A phenylalanine at the very tip of a C-terminal tail is the most distinctive residue of this site. It belongs to the target, the single-stranded DNA-binding protein of Synechocystis. All structures and changes in binding described here are computed; none is measured.

Target sequence: MNNFVLMATVIREPELRFTKENQTPVCEFLVEFPGIRDDSPKESLKVVGWGNLANTIKETYHPGDRLIIEGRLGMNMVERQEGFKEKRAELTASRISLLDSGNATAPGPLSPPLDEFEPVDANGGTDDIPF

Starting minibinder: SRRERLRAFYERMRRLLRRRRRRVERSGDDEVARYAYFLNTMFNYYRNMLREEEEEEEEEEDEDEEALFELQFRANYRSFERLNELLRERLRSS

Folding the sequences together gives this model.
């Protein structure tokens, strides 16, 4: 399995929209994570969820929430006026877990329960797999 | 180089995670298992990336791939440290 894992904090309210052709739900929100050094500026990243996950995101996550997001990174082209183009990274989420609420939001996983995850010894304790 | 940084991060993760292996295996705590899952998933992501770097004879010099590598590295360097700290603290209290 080759999913990217990110711990990040929600900094903007998720926005739910629907595609024109198929009316597929899509929810986008912005997260931030710390830079390499303690004094580095925090960096932001757009996260996108589709379908049922999009609806869950819109209903559940709010600015200040700390999340663990599994998904895939990709570059998207955004065309500006006058033909200038800008590429921006986006994380397409496949699973999101709440680590800590920024407010009095009731804690609770909206992703599948932890019992879907195996302990770290799935490969029988080989040296290349730490757990 | 990119390969050297990738290997250094891989080795750092491997070393730190191995220090906790026995305690994680003995814990039985659900949150310990949860953190260990995410840490192992992150570790495997970079192990696979390192394997691909070592197998390629020709590297694509794609600006998108370089940008994504740099972003992934910056994002996970601190995420790994924080997840490892959460695991350590949970092991201490459980």
């Amino acid at each position: 399995m080759n999913n990217f894992v990110l711990m990040a904090t929600v900094i903007r309210e998720p926005e739910l929209r629907f595609t024109k052709e198929n009316q597929t739900p899509v929810c986008e929100f912005l997260v931030e994570f710390p830079g390499i050094r303690d004094d580095s500026p925090k960096e932001s990243l757009k996260v996108v969820g589709w379908g049922n996950l999009a609806n869950t995101i819109k209903e559940t996550y709010h600015p200040g929430d700390r999340l663990i997001i599994e998904g895939r990174l990709g570059m998207n082209m955004v065309e500006r006026q006058e033909g200038f183009k800008e590429k921006r990274a986006e994380l397409t989420a496949s699973r999101i877990s709440l680590l800590d609420s920024g407010n009095a939001t009731a804690p609770g996983p909206l992703s599948p329960p932890l019992d879907e995850f195996e302990p770290v010894d799935a490969n029988g304790g080989t040296d290349d797999i730490p757990f | 180089s990119r390969r050297e940084r990738l290997r250094a991060f891989y080795e750092r993760m491997r070393r730190l995670l191995r220090r906790r292996r026995r305690r994680v295996e003995r814990s039985g705590d659900d949150e310990v298992a949860r953190y260990a899952y995410f840490l192992n998933t992150m570790f495997n992501y970079y192990r696979n990336m390192l394997r691909e770097e070592e197998e390629e004879e020709e590297e694509e010099e794609d600006e998108d791939e370089e940008a994504l590598f740099e972003l992934q590295f910056r994002a996970n360097y601190r995420s790994f440290e924080r997840l490892n700290e959460l695991l350590r603290e949970r092991l201490r209290s459980s």

The binder's helices 1 and 2 hold the target's acidic tail, which ends in D128, I129, P130 and F131, while helices 2 and 3 lie against the target's strands. Each mutant is made from the running best, initially the starting design, and compared with it. Replacements are always in the binder.

## Mutant 1

Y45 in helix 2 rests on the target's N2, N3 and F4. In helix 3, D64 meets target M75 and forms a salt bridge with K87, and A75 touches F33. Does Y45L+D64N+A75I weaken or strengthen predicted binding?

Result: It weakens it greatly. No reliable pose emerges, so the new contacts are unknown. Losing an aromatic ring and a charge pair together may be too costly.

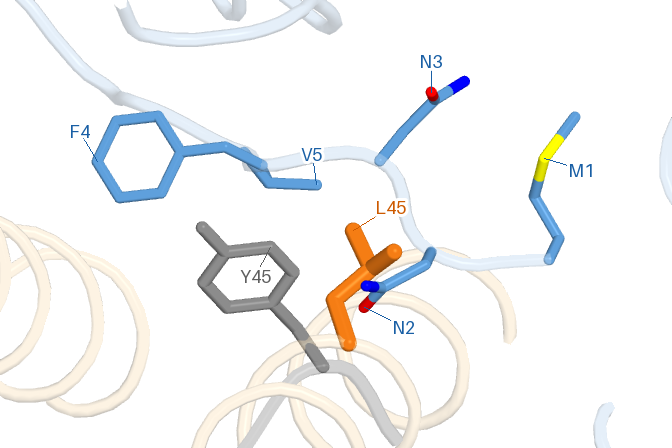
Y45L overlaid on the earlier pose near target N2, N3 and F4, with the old side chain gray, the new one orange and target residues blue. Throughout, dashed lines are the polar contacts of just the one model drawn; the text follows the consensus of the predictions, so the two can differ.

## Mutant 2

Helix 3's A75 and L83 touch target F33 and M7, respectively. Could you tell me whether A75G+L83F loses or gains predicted affinity?

Result: It loses affinity. G75 only grazes the target, while F83 reaches M7 and I68. The binder shifts and helix 2 loses contacts, perhaps because the ring needs more room than leucine.

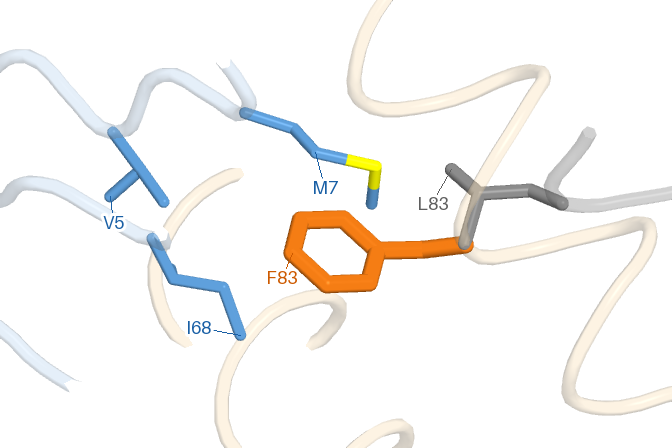
L83F beside target V5, M7 and I68.

## Mutant 3

A36 in helix 2 touches target F131. In helix 3, R74 pairs with target E43, and S79 brushes L6 and M7. Would you estimate that A36M+R74V+S79G improves, impairs or maintains binding?

Result: It likely impairs binding. The pose moves, M36 finds no lasting partner, and G79 scarcely reaches M7. V74 meets target G35 and I36 but cannot form the salt bridge, one plausible cost among several.

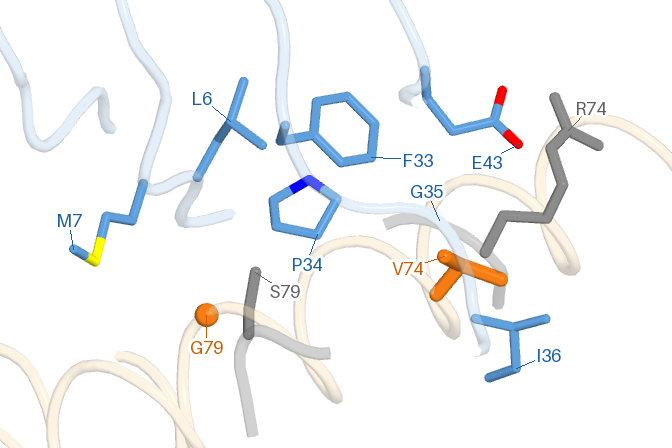
R74V and S79G with target L6, M7, G35, I36 and E43.

## Mutant 4

R20 in helix 1 leans on target F131, and L68 in helix 3 covers L73, G74 and M75. Does R20A+L68V weaken or strengthen modelled binding?

Result: Neither; it is about steady, and the running best stays. A20 only skims F131, but V68 keeps all three partners. Both positions seem to tolerate shorter side chains.

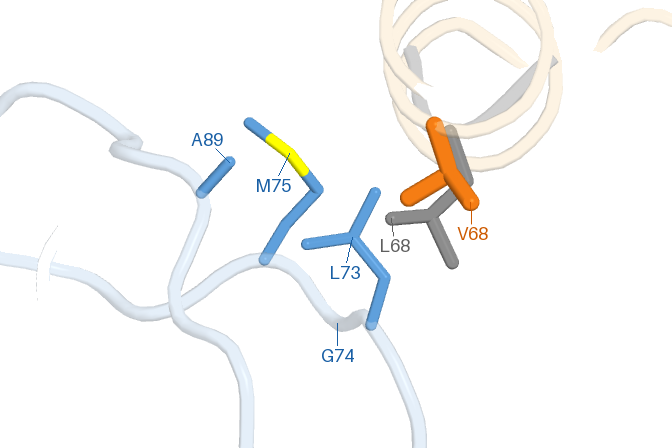
L68V against target L73, G74 and M75.

## Mutant 5

In helix 2, E31 has no regular partner, while F38 lies on target V5, I68 and E70. Helix 3's L71 meets target F33 and L73. Does E31Y+F38I+L71F lose or gain predicted affinity?

Result: It loses a great deal. Y31 reaches target L110 and F71 adds L45 and A89, but I38 keeps only I68, and the binder's Y37 loses its hydrogen bond to E70. The added contacts apparently cannot offset a loosened helix 2.

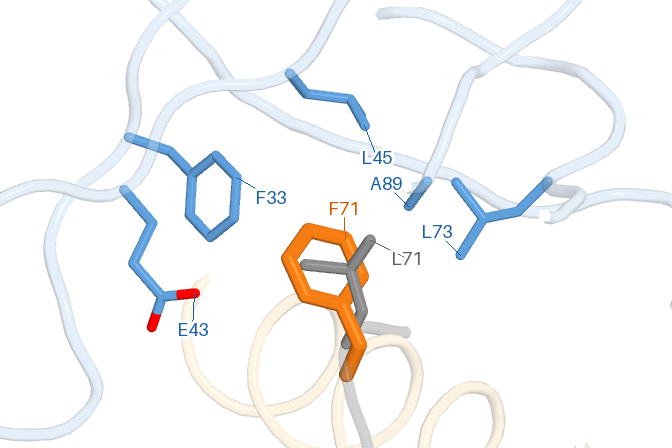
L71F among target F33, L45, L73 and A89.

## Mutant 6

The binder's A36 touches target F131, and its A75 touches F33. Is A36M+A75I expected to improve, impair or maintain binding?

Result: It likely impairs binding. I75 reaches target F4, L6 and F33, but the pose shifts and helix 1 loses tail contacts. M36 again lacks a stable partner, suggesting that methionine is too long for the space beside F131.

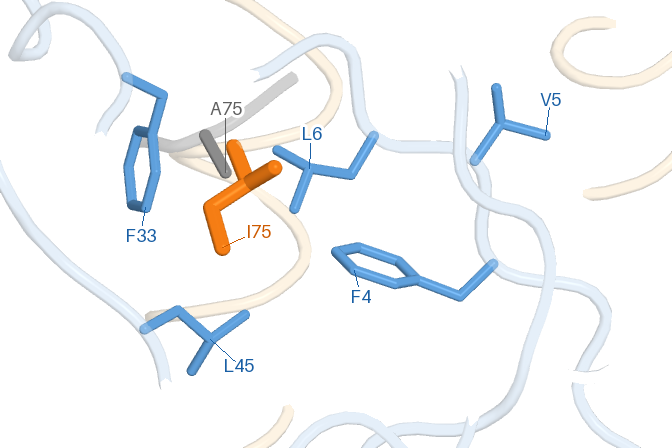
I75's replacement of alanine, A75I, near target F4, L6 and F33.

## Mutant 7

E25 in helix 1 makes no consistent contact, and S79 in helix 3 brushes target L6 and M7. Does E25R+S79T weaken or strengthen predicted binding?

Result: It strengthens it, and this mutant becomes the running best. T79 sits against target V5, L6 and M7 and hydrogen bonds to M7's backbone. Threonine's extra methyl probably fills space while its hydroxyl remains available. R25 only grazes F131, though its charge may suit the acidic tail, so the credit cannot be divided.

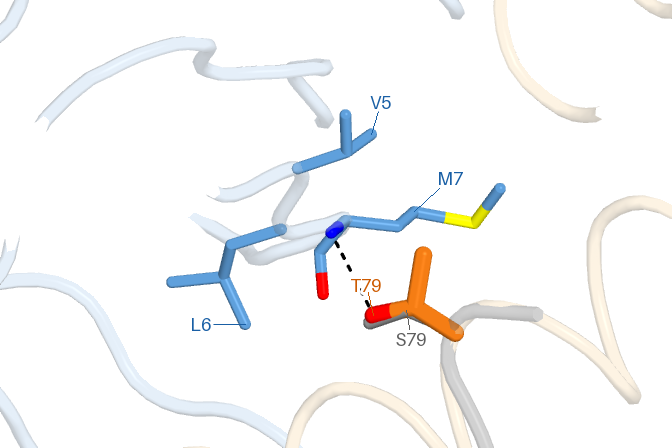
S79T along target V5, L6 and M7.

## Mutant 8

In helix 1, R14 forms a salt bridge with target D128, and R25 skims F131. Can you say whether R14P+R25Q loses or gains computed affinity?

Result: It loses heavily. Neither new residue holds the target, the pose shifts, and the binder's L17 leaves P130 and F131. Two positive charges are gone, and proline probably distorts the helix as well.

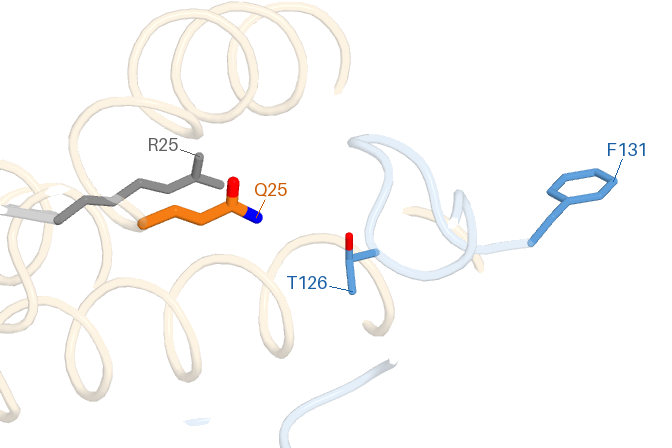
R25Q near target T126 and F131.

## Mutant 9

In helix 2, N40 touches target I129 and F131 and hydrogen bonds to F131's backbone. N44 grazes I129, and R47 grazes T126, D128 and I129. Does N40T+N44Q+R47E seem likely to improve, impair or maintain binding?

Result: It likely impairs binding. T40 loses the hydrogen bond, Q44 has no lasting contact, and E47 puts a negative charge near D128. Each could loosen the hold on the tail.

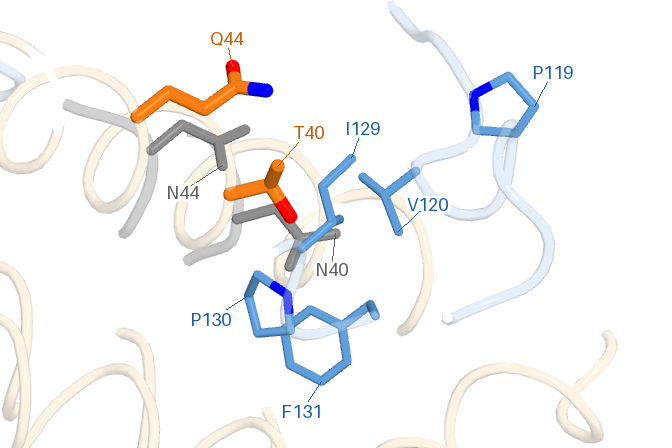
N40T and N44Q beside target I129, P130 and F131.

## Mutant 10

In helix 3, A75 now touches target F4 and F33, and N76 touches F4. R82 meets M7 and P34 but lies near the target's positive R66. Does A75G+N76H+R82Q weaken or strengthen modelled binding?

Result: It strengthens it, and all three replacements are carried forward. H76 contacts F4 and V5 and hydrogen bonds to V5's backbone. Q82 keeps M7 and hydrogen bonds to R66, plausibly turning repulsion into attraction. G75 makes little contact and also appeared in the weaker mutant 2, so it may simply be tolerated.

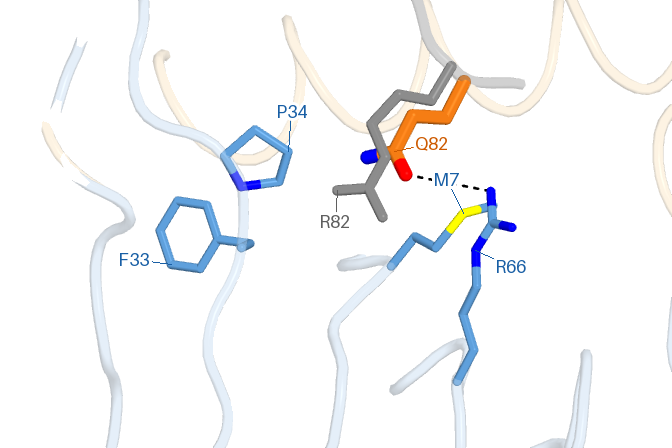
R82Q with target M7, P34 and R66.

## Mutant 11

The binder's Y45 touches target N2, and its L71 meets F33 and L73. Please tell me, does Y45F+L71V lose or gain predicted affinity?

Result: It loses affinity. F45 contacts N2, N3 and F4, while V71 exchanges F33 for A89, and the binder's M42 and H76 lose packing against V5. Valine may be too short, or tyrosine's hydroxyl may be missed.

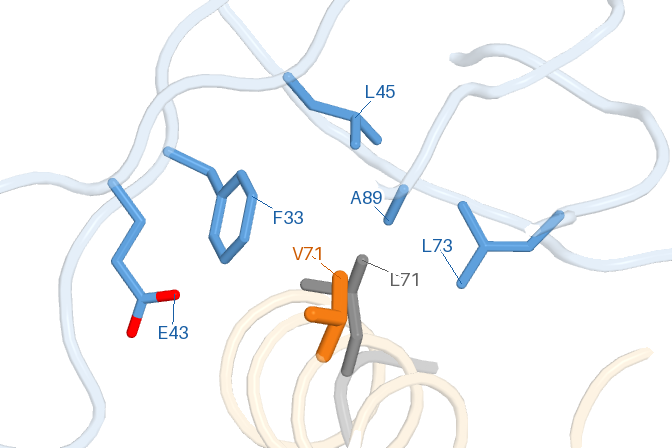
L71V among target F33, L73 and A89.

## Mutant 12

In helix 1, Y10 hydrogen bonds to target D128, and L17 rests on P130 and F131. Helix 2's F38 covers target I68 and E70. Would you expect Y10R+L17F+F38A to improve, impair or maintain binding?

Result: It likely impairs binding severely. The pose shifts; F17 keeps both partners, but R10 merely brushes D127 and A38 hardly reaches V5 and I68. As in mutant 5, removing the ring at 38 may leave the strands poorly covered.

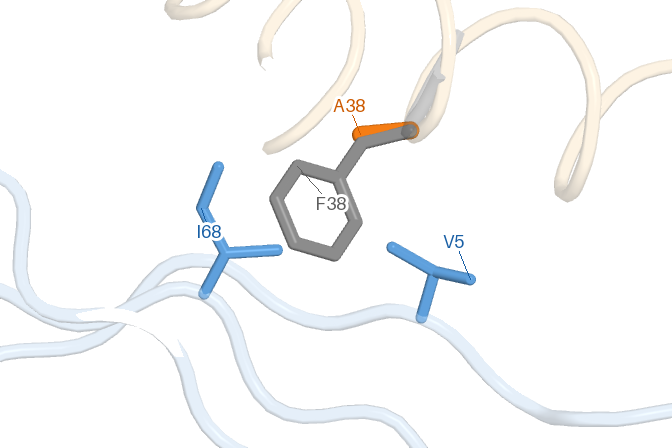
F38A near target V5 and I68, with the old binder overlaid on the new pose.

## Mutant 13

Y37 in helix 2 hydrogen bonds to target E70 and touches F117, while D64 meets M75 and pairs with K87. Does Y37V+D64F weaken or strengthen computed binding?

Result: It weakens it sharply, leaving no trustworthy pose. Valine cannot supply the hydrogen bond, nor phenylalanine the salt bridge, so two polar anchors are presumably lost.

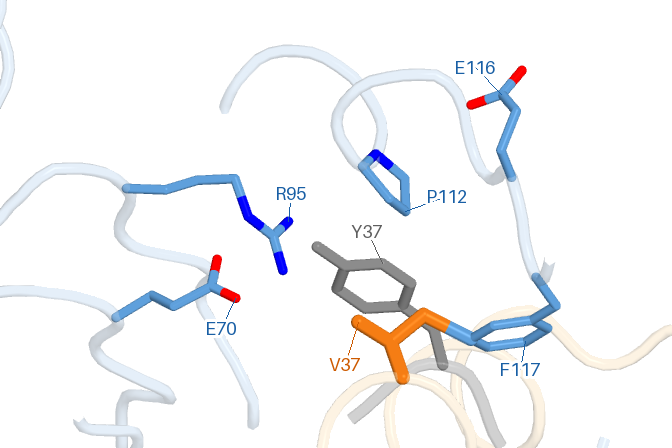
Y37V near target E70, R95 and F117.

## Mutant 14

The binder's Y10 hydrogen bonds to target D128, and its L83 touches M7. Could you say whether Y10R+L83F loses or gains predicted affinity?

Result: It loses a great deal, and the placement is too uncertain for contacts to explain why. Each replacement has appeared in a weaker mutant before, but neither has been tested alone.

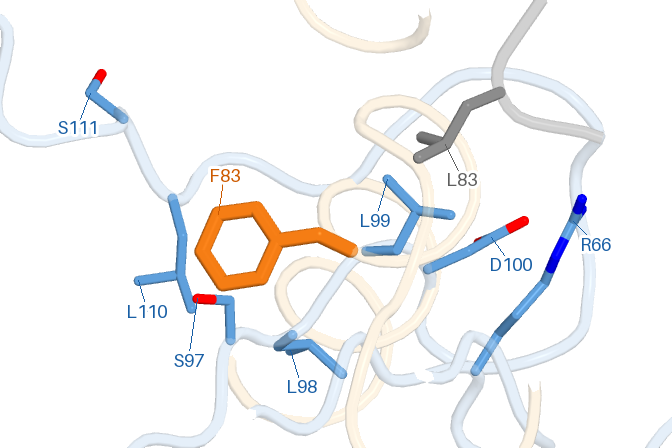
L83F overlaid on the earlier pose near target R66, S97, L98 and L99.

## Mutant 15

In helix 2, F43 lies against target D128 and P130, and Y46 has no regular partner. By your estimate, does F43Y+Y46A improve, impair or maintain binding?

Result: It likely improves binding and becomes the running best. Y43 hydrogen bonds to both the side chain and backbone of D128 and rests on I129 and P130. A46 stays clear of the target, so the added hydroxyl is the likelier cause, though it is not isolated.

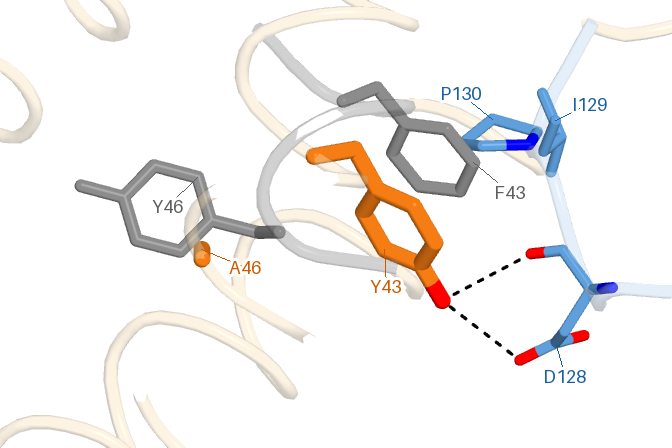
F43Y and Y46A with target D128, I129 and P130.

## Mutant 16

R34 in helix 2 hydrogen bonds to target S97 and L98's backbone and touches P112 and F117. In helix 3, Q82 meets target M7 and bonds to R66, and L86 touches L99. Does R34Q+Q82N+L86K weaken or strengthen predicted binding?

Result: It weakens it. The shorter Q34 and N82 lose those hydrogen bonds, and K86 trades L99 for M7 while bringing positive charge near R66. That charge probably revives the repulsion suspected for R82.

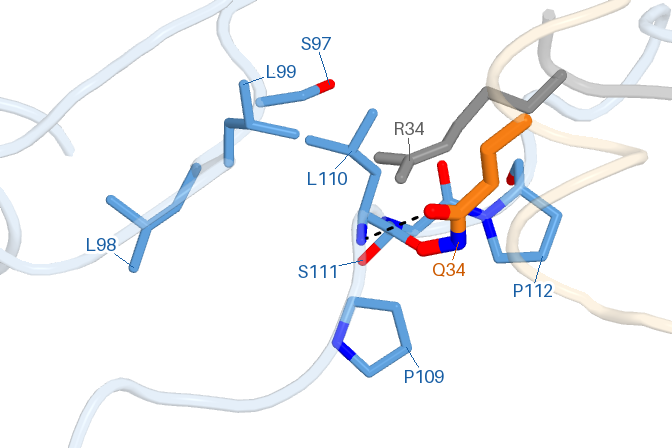
R34Q near target S97, L98 and P112.

## What this target wants

The overall best is mutant 15, carrying E25R+F43Y+Y46A+A75G+N76H+S79T+R82Q. It has a confidently modelled interface and is predicted to bind far better than the start.

Final sequence: SRRERLRAFYERMRRLLRRRRRRVRRSGDDEVARYAYFLNTMYNYARNMLREEEEEEEEEEDEDEEALFELQFRGHYRTFEQLNELLRERLRSS

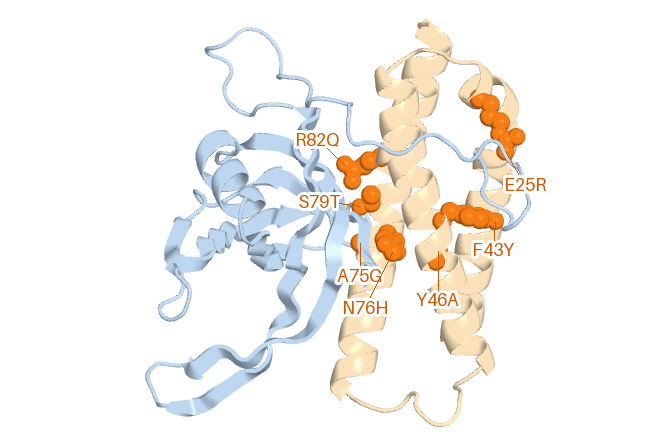
The final complex, with the target pale blue, the binder pale orange and side chains that differ from the start as orange spheres.

Because replacements came in groups, preferences at single positions are inferences. At the tail, the predictions favor surrounding target P130 and F131 with the binder's nonpolar L17, V24, L39 and L87 and a small A36. The binder's R14 supplies positive charge for target D128, while N40 and Y43 supply hydrogen bonds.

On the strands, they favor a long hydrogen-bond donor at binder position 34, aromatic rings at 37, 38 and 45, and leucines at 71, 83 and 86. The binder's H76 and T79 bond to the target's backbone, and its neutral Q82 suits target R66. Binder D64 and R74 provide opposite charges for target K87 and E43.

The predictions disfavor proline within helix 1, arginine at 10, bulkier side chains at 36, 75 and 83, and loss of the ring at 38. They also argue against negative charge near target D128 and positive charge near target R66.